The target is a Tobe domain protein from Bacteroidota, or possibly one domain of that protein.

Target sequence: MNILTGKITAIEVSGSLSLVTAVAEDVVLKSIVIETPETASYLQEGRPVKLLFKETEVIIGVGNLSNISLQNRIAGTVSSIEKGSLISRLVINTRLGEIVSVITTRAVEQLNIDINAEVKAMIKTNEMMLSE

Starting minibinder sequence: DKAEELKMAFRLFLNQAATPFETPEQVRALGRAYKRLVRIYKKLKKERGGKLEPEVVRLFNEATESFYKNAAGHPGEARRVLAQ

The two are predicted to dock like this:
């Protein structure tokens, strides 16, 4: 589990769902939660929040990424690669700390990802969870 | 429509809760979401005279099963978040 710390800057409510915007070290992050400011007191602008996402849900992007729906994009550099036969574990150094991504070894090879590769760690808004 | 919104919220929850929970933070996040879904489900059921479409009932049962199964490694944290 990856865990980041940010500060809530905006909340857009629709029914039982909220689209929460948080900022961590100048990086804008978005999460959809099944809570509202009326049901969860921590959902207020200016409040610190933890942002949680699975290592298996981190998509690695290289190059031009302008025409995809992913809203959470964190620039970083690959610091380690644990290559298995089918599955690889990457550690990405970012200004938000270390982020772990688990992707197929074939994807690592097809993208030519090596140590020190400049990448974006990307997470769907639906895969981002919040906690106090 | 409230029923369609509830089904979408259940699908989001089920995607996030599909595997055993790894951390207390995850248990809290998903426990709060589960409690909220249960409250919405019960309210809608009451408003509709005790009758909900089969897909809504199925999603509720799946969400309940998934939460308790996958929170099982953190029983103390699961109990605390549900008690709030």
């Amino acid at each position: 589990m990856n865990i980041l710390t940010g500060k809530i800057t905006a909340i857009e409510v629709s029914g039982s769902l909220s689209l929460v915007t948080a900022v961590a070290e100048d990086v804008v992050l978005k999460s959809i939660v099944i809570e509202t400011p009326e049901t969860a007191s921590y959902l207020q602008e200016g409040r610190p929040v933890k942002l949680l996402f699975k290592e298996t849900e981190v998509i690695i992007g290289v190059g031009n990424l302008s025409n995809i729906s992913l809203q959470n994009r964190i620039a970083g550099t690959v610091s380690s690669i644990e290559k298995g036969s089918l599955i690889s574990r990457l550690v990405i150094n970012t200004r938000l700390g270390e982020i772990v991504s688990v992707i197929t070894t074939r994807a690592v090879e097809q993208l030519n990802i090596d140590i020190n590769a400049e990448v974006k760690a990307m997470i769907k808004t639906n895969e981002m969870m919040l906690s106090e | 429509d409230k029923a369609e919104e509830l089904k979408m919220a259940f699908r989001l929850f089920l995607n996030q809760a599909a595997t055993p929970f790894e951390t207390p933070e995850q248990v809290r996040a998903l426990g709060r979401a589960y409690k909220r879904l249960v409250r919405i489900y019960k309210k809608l059921k009451k408003e509709r005279g005790g009758k909900l479409e089969p897909e809504v009932v199925r999603l509720f049962n799946e969400a309940t099963e998934s939460f308790y199964k996958n929170a099982a490694g953190h029983p103390g944290e699961a109990r605390r978040v549900l008690a709030q």

All structures and effects on binding described here are a prediction model's presumably reasonable guesses, and none was measured.

The first variant was Q26I, in the binder's second helix, where the glutamine had rested against the target's M1 and M129. It was predicted to bind worse than the parent sequence. Isoleucine touched the same methionines, so the contacts offered no clear explanation, though its branched shape may have fitted less well than a flexible glutamine.

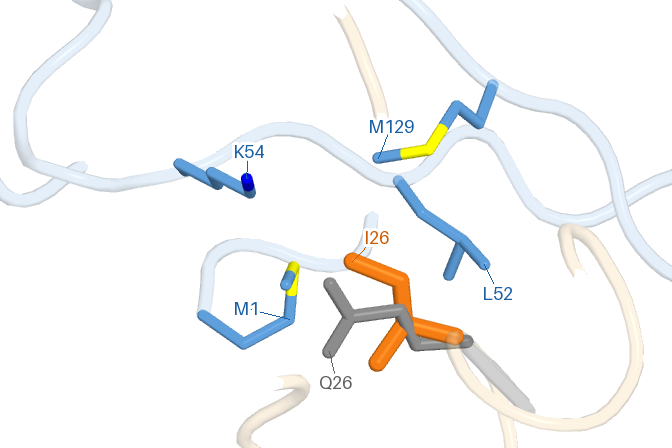
Q26I beside the target's M1, L52, K54 and M129, with the old side chain in gray, the new one in orange and target residues in blue. Throughout, dashed lines are the polar contacts of just the one model drawn; the text goes by what most predictions agree on, which may be fewer bonds.

Next door, E25L replaced a glutamate that formed a salt bridge with the target's K50 and leaned on its L52. Predicted affinity was essentially unchanged, and the mutation was not kept. Leucine lay against the target's I3 and K50, and the binder's R28 no longer sat near the like charge of K50. These changes may have offset the lost salt bridge.

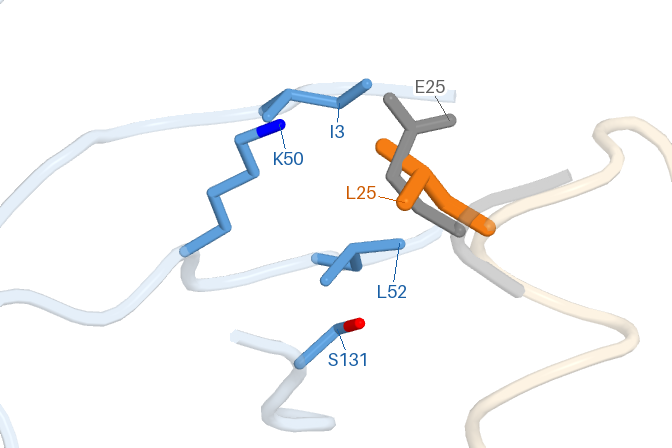
E25L with the target's I3, K50, L52 and S131.

Q16V and Q26D were tried together. In the binder's first helix, Q16 had hydrogen-bonded to the backbone of the target's N126 and, through its own backbone, to K54. Both glutamines had also touched the target's M129. This variant was predicted to bind far worse. The model could not place the binder with confidence, leaving no reliable contacts to interpret.

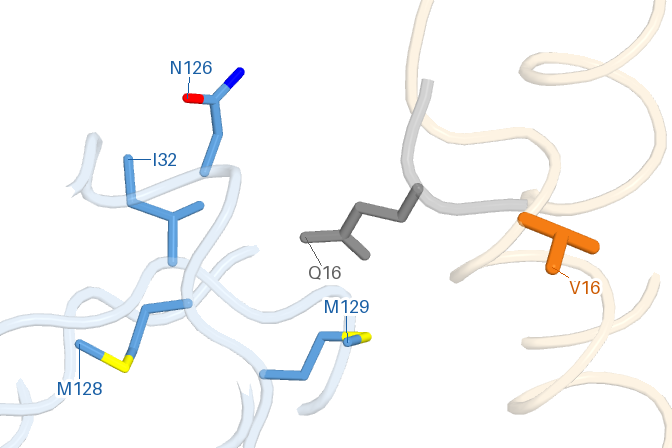
Q16V with the target's I32, N126, M128 and M129.

Q16V was then tested alone, removing the same link to the target's N126 backbone. Predicted affinity was lower. Valine touched only the target's E127, while the binder's L12 traded contact with the target's I34 for L17. Glutamine's reach and hydrogen-bonding tip probably both mattered. Since the double mutant had fared worse still, Q26D likely added harm of its own.

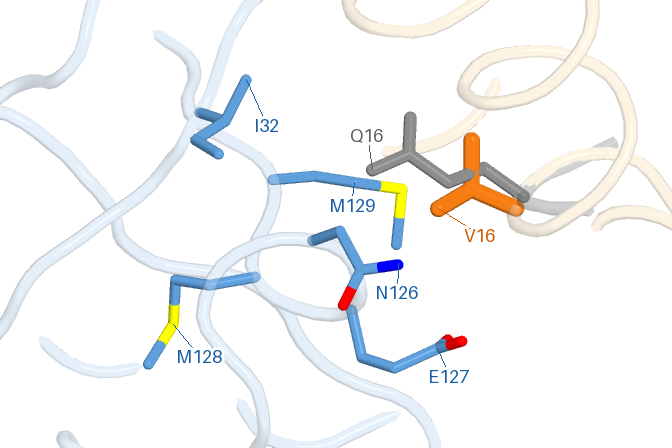
Q16V with the target's I32, N126, E127, M128 and M129.

Farther along the second helix, I40H changed an isoleucine that only grazed the target's S16. The mutation was predicted to diminish binding. Histidine made fuller contact with that serine, so added contact alone was not enough. A polar ring may have suited this spot less than an aliphatic side chain.

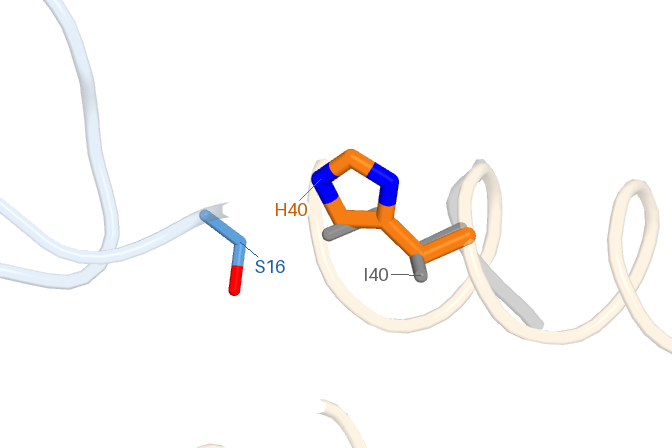
I40H beside the target's S16.

One helical turn back, R36M replaced an arginine lying against the target's I34 and T39. This variant was predicted to bind better, and it became the parent sequence. Methionine kept those contacts and reached the target's S16, as did the binder's I40. The arginine had formed no salt bridge with the target, so the benefit may have come from taking a bulky, charged group off a partly nonpolar patch.

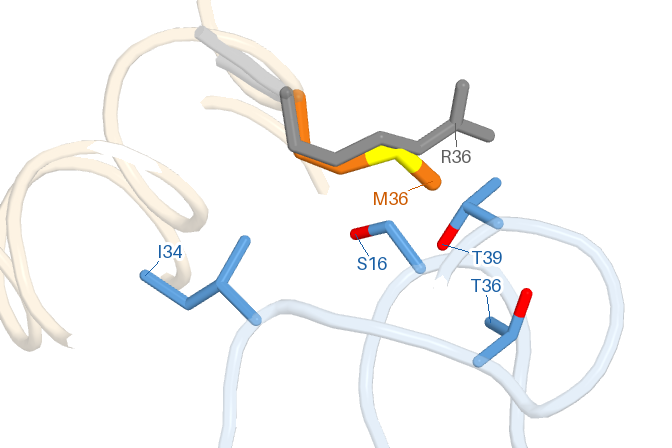
R36M with the target's S16, I34, T36 and T39.

In the first helix, N15L removed an asparagine that hydrogen-bonded to the target's E127. Predicted affinity was much lower. Leucine merely brushed the target's K54, N126 and E127. A greasy side chain was probably a poor neighbor for these polar and charged residues, and it gained little packing in return.

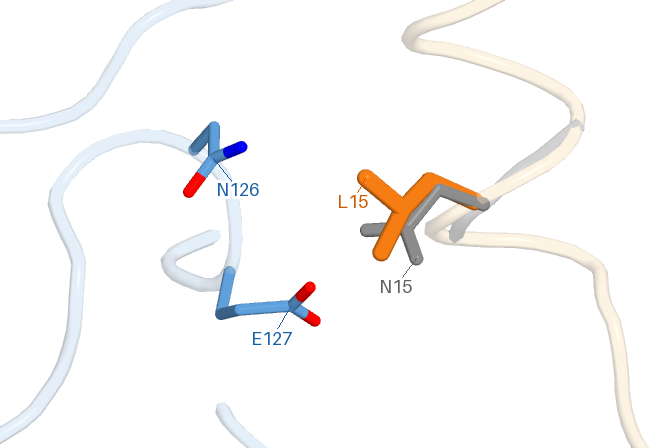
N15L with the target's N126 and E127.

Q16F and A29Y introduced aromatic rings in both helices. Q16 had been bonded to the target's K54 and N126, while A29 had only faint contact with its M129 and L130. The pair was predicted to diminish binding severely. Phenylalanine spread across target residues N126 through M129 without the glutamine's hydrogen bonds. Tyrosine met the target's V33, E35 and M129 and bonded to the backbone of I34. The binder's F13 gained contact, but its L30, R32 and I40 each lost some. The rings may have pushed the helices out of position, though neither could be blamed individually.

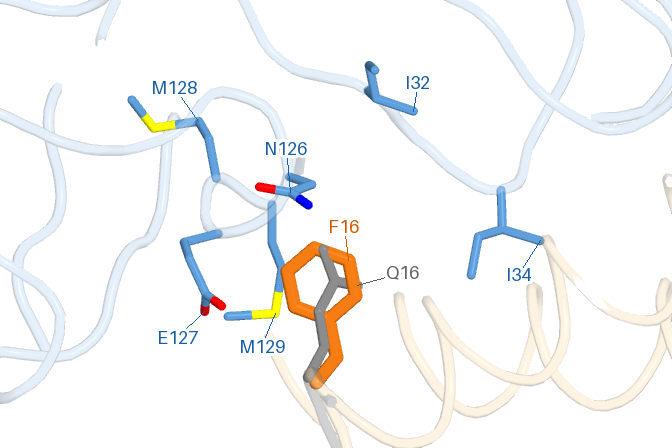
Q16F with the target's I32, I34 and N126 through M129.

A9M lengthened a first-helix alanine that sat at the edge of contact with the target's S16, L17 and I34. It was predicted to boost binding and joined R36M in the parent sequence. Methionine settled against those same residues. Its flexible, nonpolar chain probably filled space beside the leucine and isoleucine that alanine had left empty.

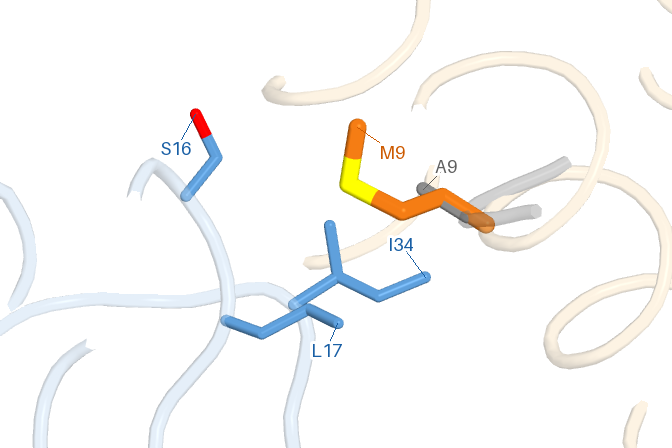
A9M with the target's S16, L17 and I34.

A29S and M36S put serines in the second helix, replacing the alanine near the target's M129 and L130 and the methionine covering its S16, I34 and T39. Predicted affinity stayed about the same, so the parent sequence was retained. The binder's S29 hydrogen-bonded to the backbone of the target's L130, and S36 to the backbone of I34, which it also leaned on. The binder's R32 exchanged its own bond to L130 for a salt bridge with the target's E132, and its T19 lost a hydrogen bond to the target's K54. The new polar contacts may have balanced the losses, suggesting that methionine was not the only workable choice at position 36.

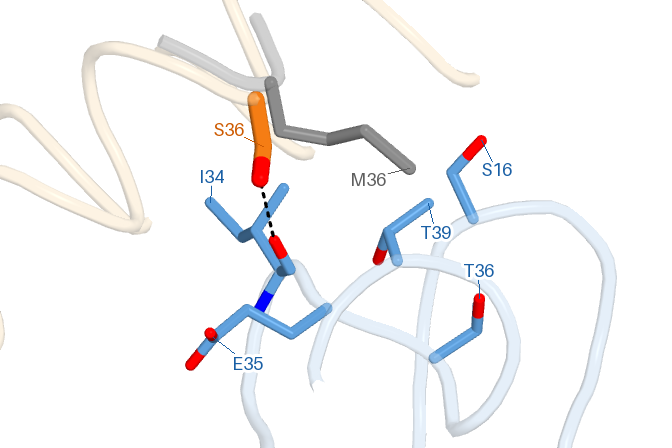
M36S with the target's S16, I34, E35, T36 and T39.

F13V and A18V changed a first-helix residue that skimmed the target's I34 and a loop residue that skimmed its K54. The variant was predicted to bind much worse. Both valines remained marginal contacts, while the binder's T19 lost its bond to K54 and its A33 lost touch with I34. Those changes hardly explained so large a drop. Either mutation might have disturbed the binder's own fold.

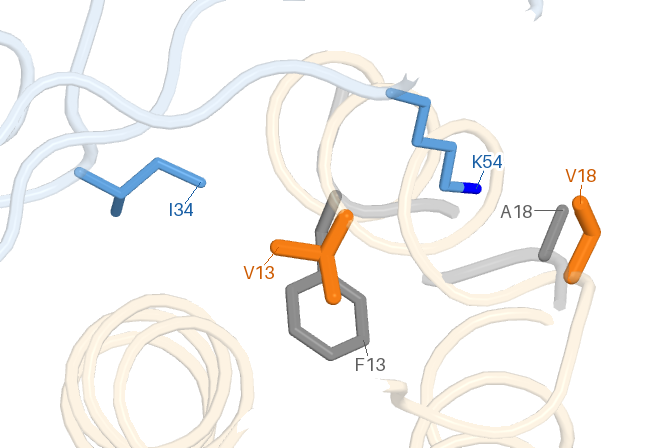
F13V and A18V with the target's I34 and K54.

E22P altered the loop between the helices, where the glutamate touched the target's M1 and hydrogen-bonded to its backbone. Predicted affinity fell sharply. Proline found no lasting contact with the target, and the hydrogen bonds to the target's K54 shifted from the binder's Q16 and T19 to the backbones of its N15 and A18. Proline likely both removed an anchor and reshaped the loop.

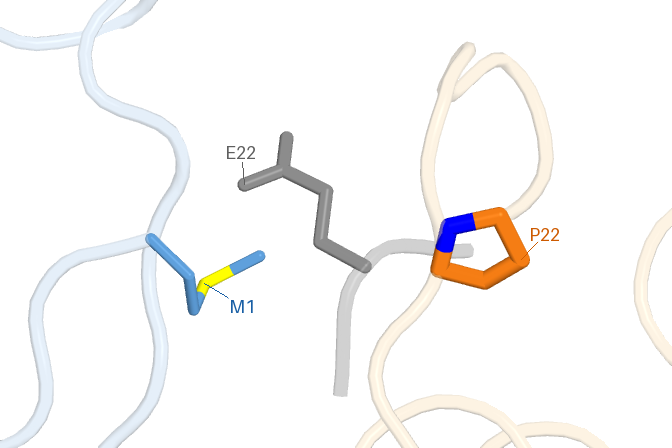
E22P beside the target's M1.

A29S was next tried by itself, again replacing the alanine that lightly touched the target's M129 and L130. It was predicted to bind about as well as the parent sequence and was not carried forward. Serine again bonded to the L130 backbone, perhaps just repaying the cost of taking its hydroxyl out of water. This suggested that M36S had also been roughly neutral in the earlier pair.

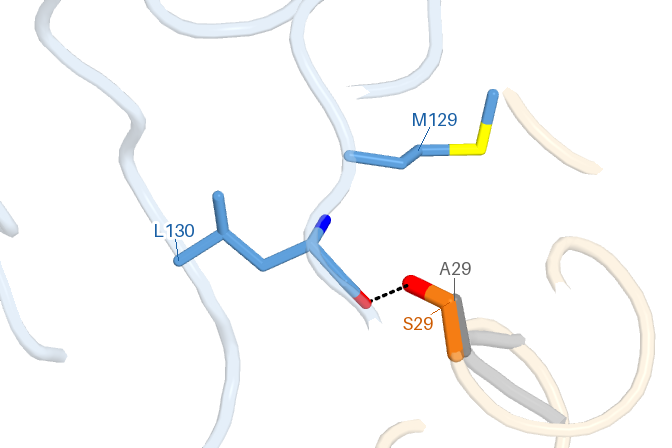
A29S with the target's M129 and L130.

L12I and N15D changed the first-helix leucine resting on the target's I34 and N126 and the asparagine bonded to its E127. Predicted binding held about level, and the parent sequence stayed. Isoleucine kept only a glancing contact with N126, and aspartate put a negative charge near E127. Both changes looked unfavorable, so the contacts did not explain the result. Set beside N15L, it hinted that polarity at position 15 mattered more than that particular hydrogen bond.

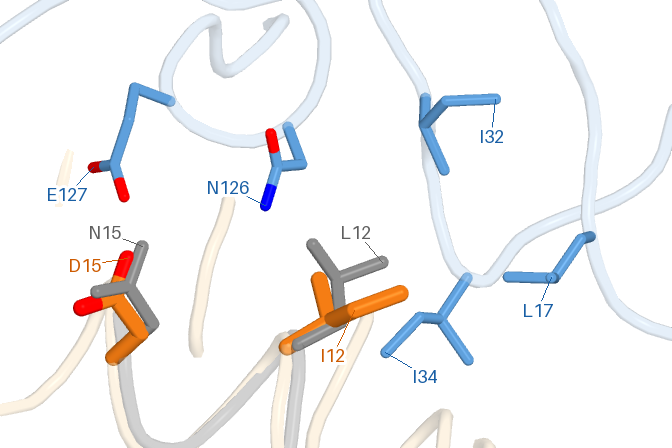
N15D and L12I with the target's L17, I32, I34, N126 and E127.

N15I was paired with T23R, replacing the binder's hydrogen-bond partner for the target's E127 and a loop threonine that touched the target's M1. The variant was predicted to bind worse. Isoleucine made only weak contact with the target's K54 and E127, while arginine lay along its M1 and I3. The loss fitted the idea that position 15 disfavored nonpolar residues, although T23R was never tested separately.

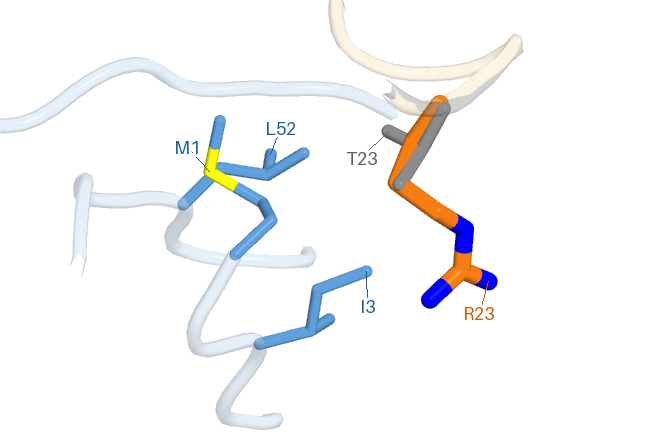
T23R with the target's M1, I3 and L52.

R32L and A33L changed neighbors in the second helix. R32 had formed a salt bridge with the target's E35, leaned on its Y42 and bonded to its L130 backbone, while A33 sat against its I34. Predicted affinity was far lower, and the model found no trustworthy placement for the binder. Losing the arginine's polar network, crowding I34 with a larger residue, or both could have been responsible.

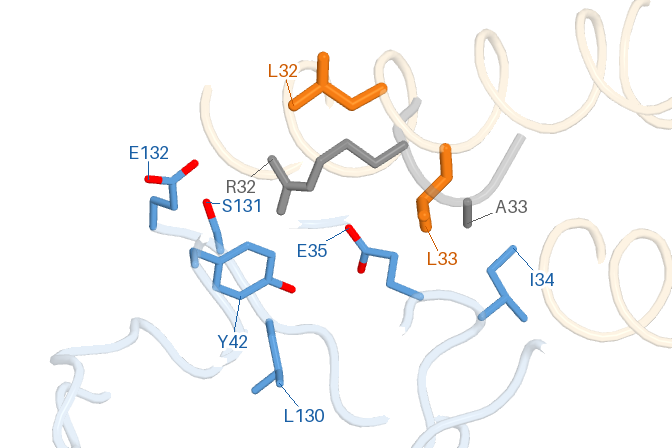
R32L and A33L with the target's I34, E35, Y42, L130, S131 and E132.

T23V and I40L replaced the loop threonine touching the target's M1 and the second-helix isoleucine just within reach of its S16. Together they were predicted to boost binding, and both entered the parent sequence. Valine lightly touched the target's M1, I3 and L52. Leucine rested against S16, which the binder's M9 no longer contacted, and the binder's E25 lay more closely along the target's K50. Valine may have suited its nonpolar surroundings, and leucine generally favors helices more than isoleucine does, but neither mutation could be credited alone.

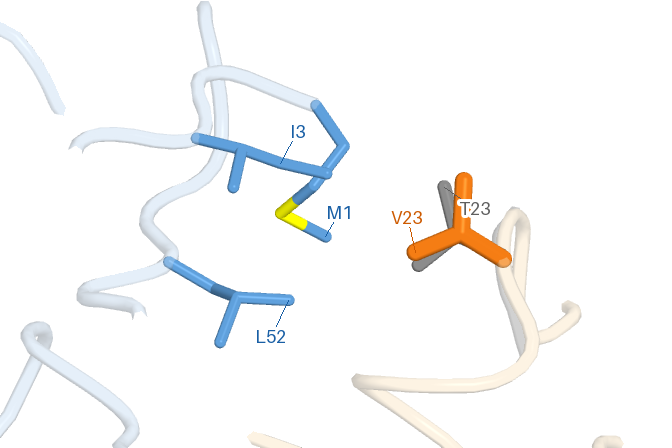
T23V with the target's M1, I3 and L52.

That variant was the best overall, carrying A9M, T23V, R36M and I40L. It was predicted to bind far better than the starting design, with a confidently modelled interface.

Final sequence: DKAEELKMMFRLFLNQAATPFEVPEQVRALGRAYKMLVRLYKKLKKERGGKLEPEVVRLFNEATESFYKNAAGHPGEARRVLAQ

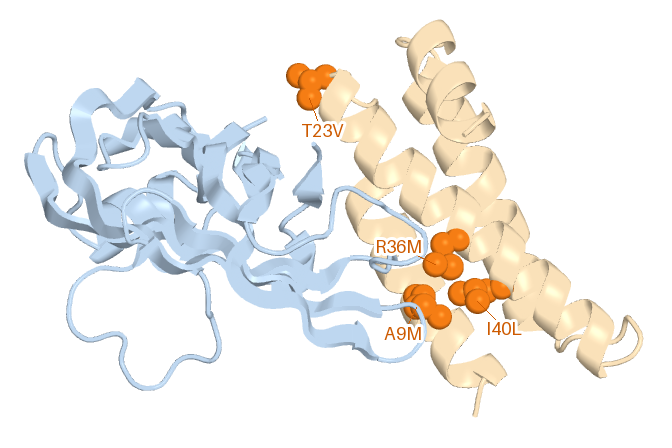
The final complex, with the target in pale blue, the binder in pale orange and side chains that differ from the start as orange spheres.

For this target, the predictions favor uncharged, mostly nonpolar side chains around its S16, L17 and I34. The binder covered that patch with M9, L12, A33, M36, L37 and L40. Position 9 did better with methionine than alanine, and position 36 did better with methionine than arginine while also appearing to accept serine. Toward the target's M1 and M129, the predictions favor keeping the binder's Q26, with L30 alongside it.

They also favor keeping several polar residues on the binder: Q16 for the target's N126 backbone, a small polar residue at 15 near its E127, and E22 for its M1 backbone. R32, facing the target's E35, also looks worth keeping, though it was only changed together with A33. Binder positions 25 and 29 tolerated leucine and serine, respectively.

The predictions argue against nonpolar replacements at binder positions 15, 16 and 26, proline at 22 and histidine at 40. Aspartate at 26 and the paired changes Q16F with A29Y, F13V with A18V, and R32L with A33L also look best avoided.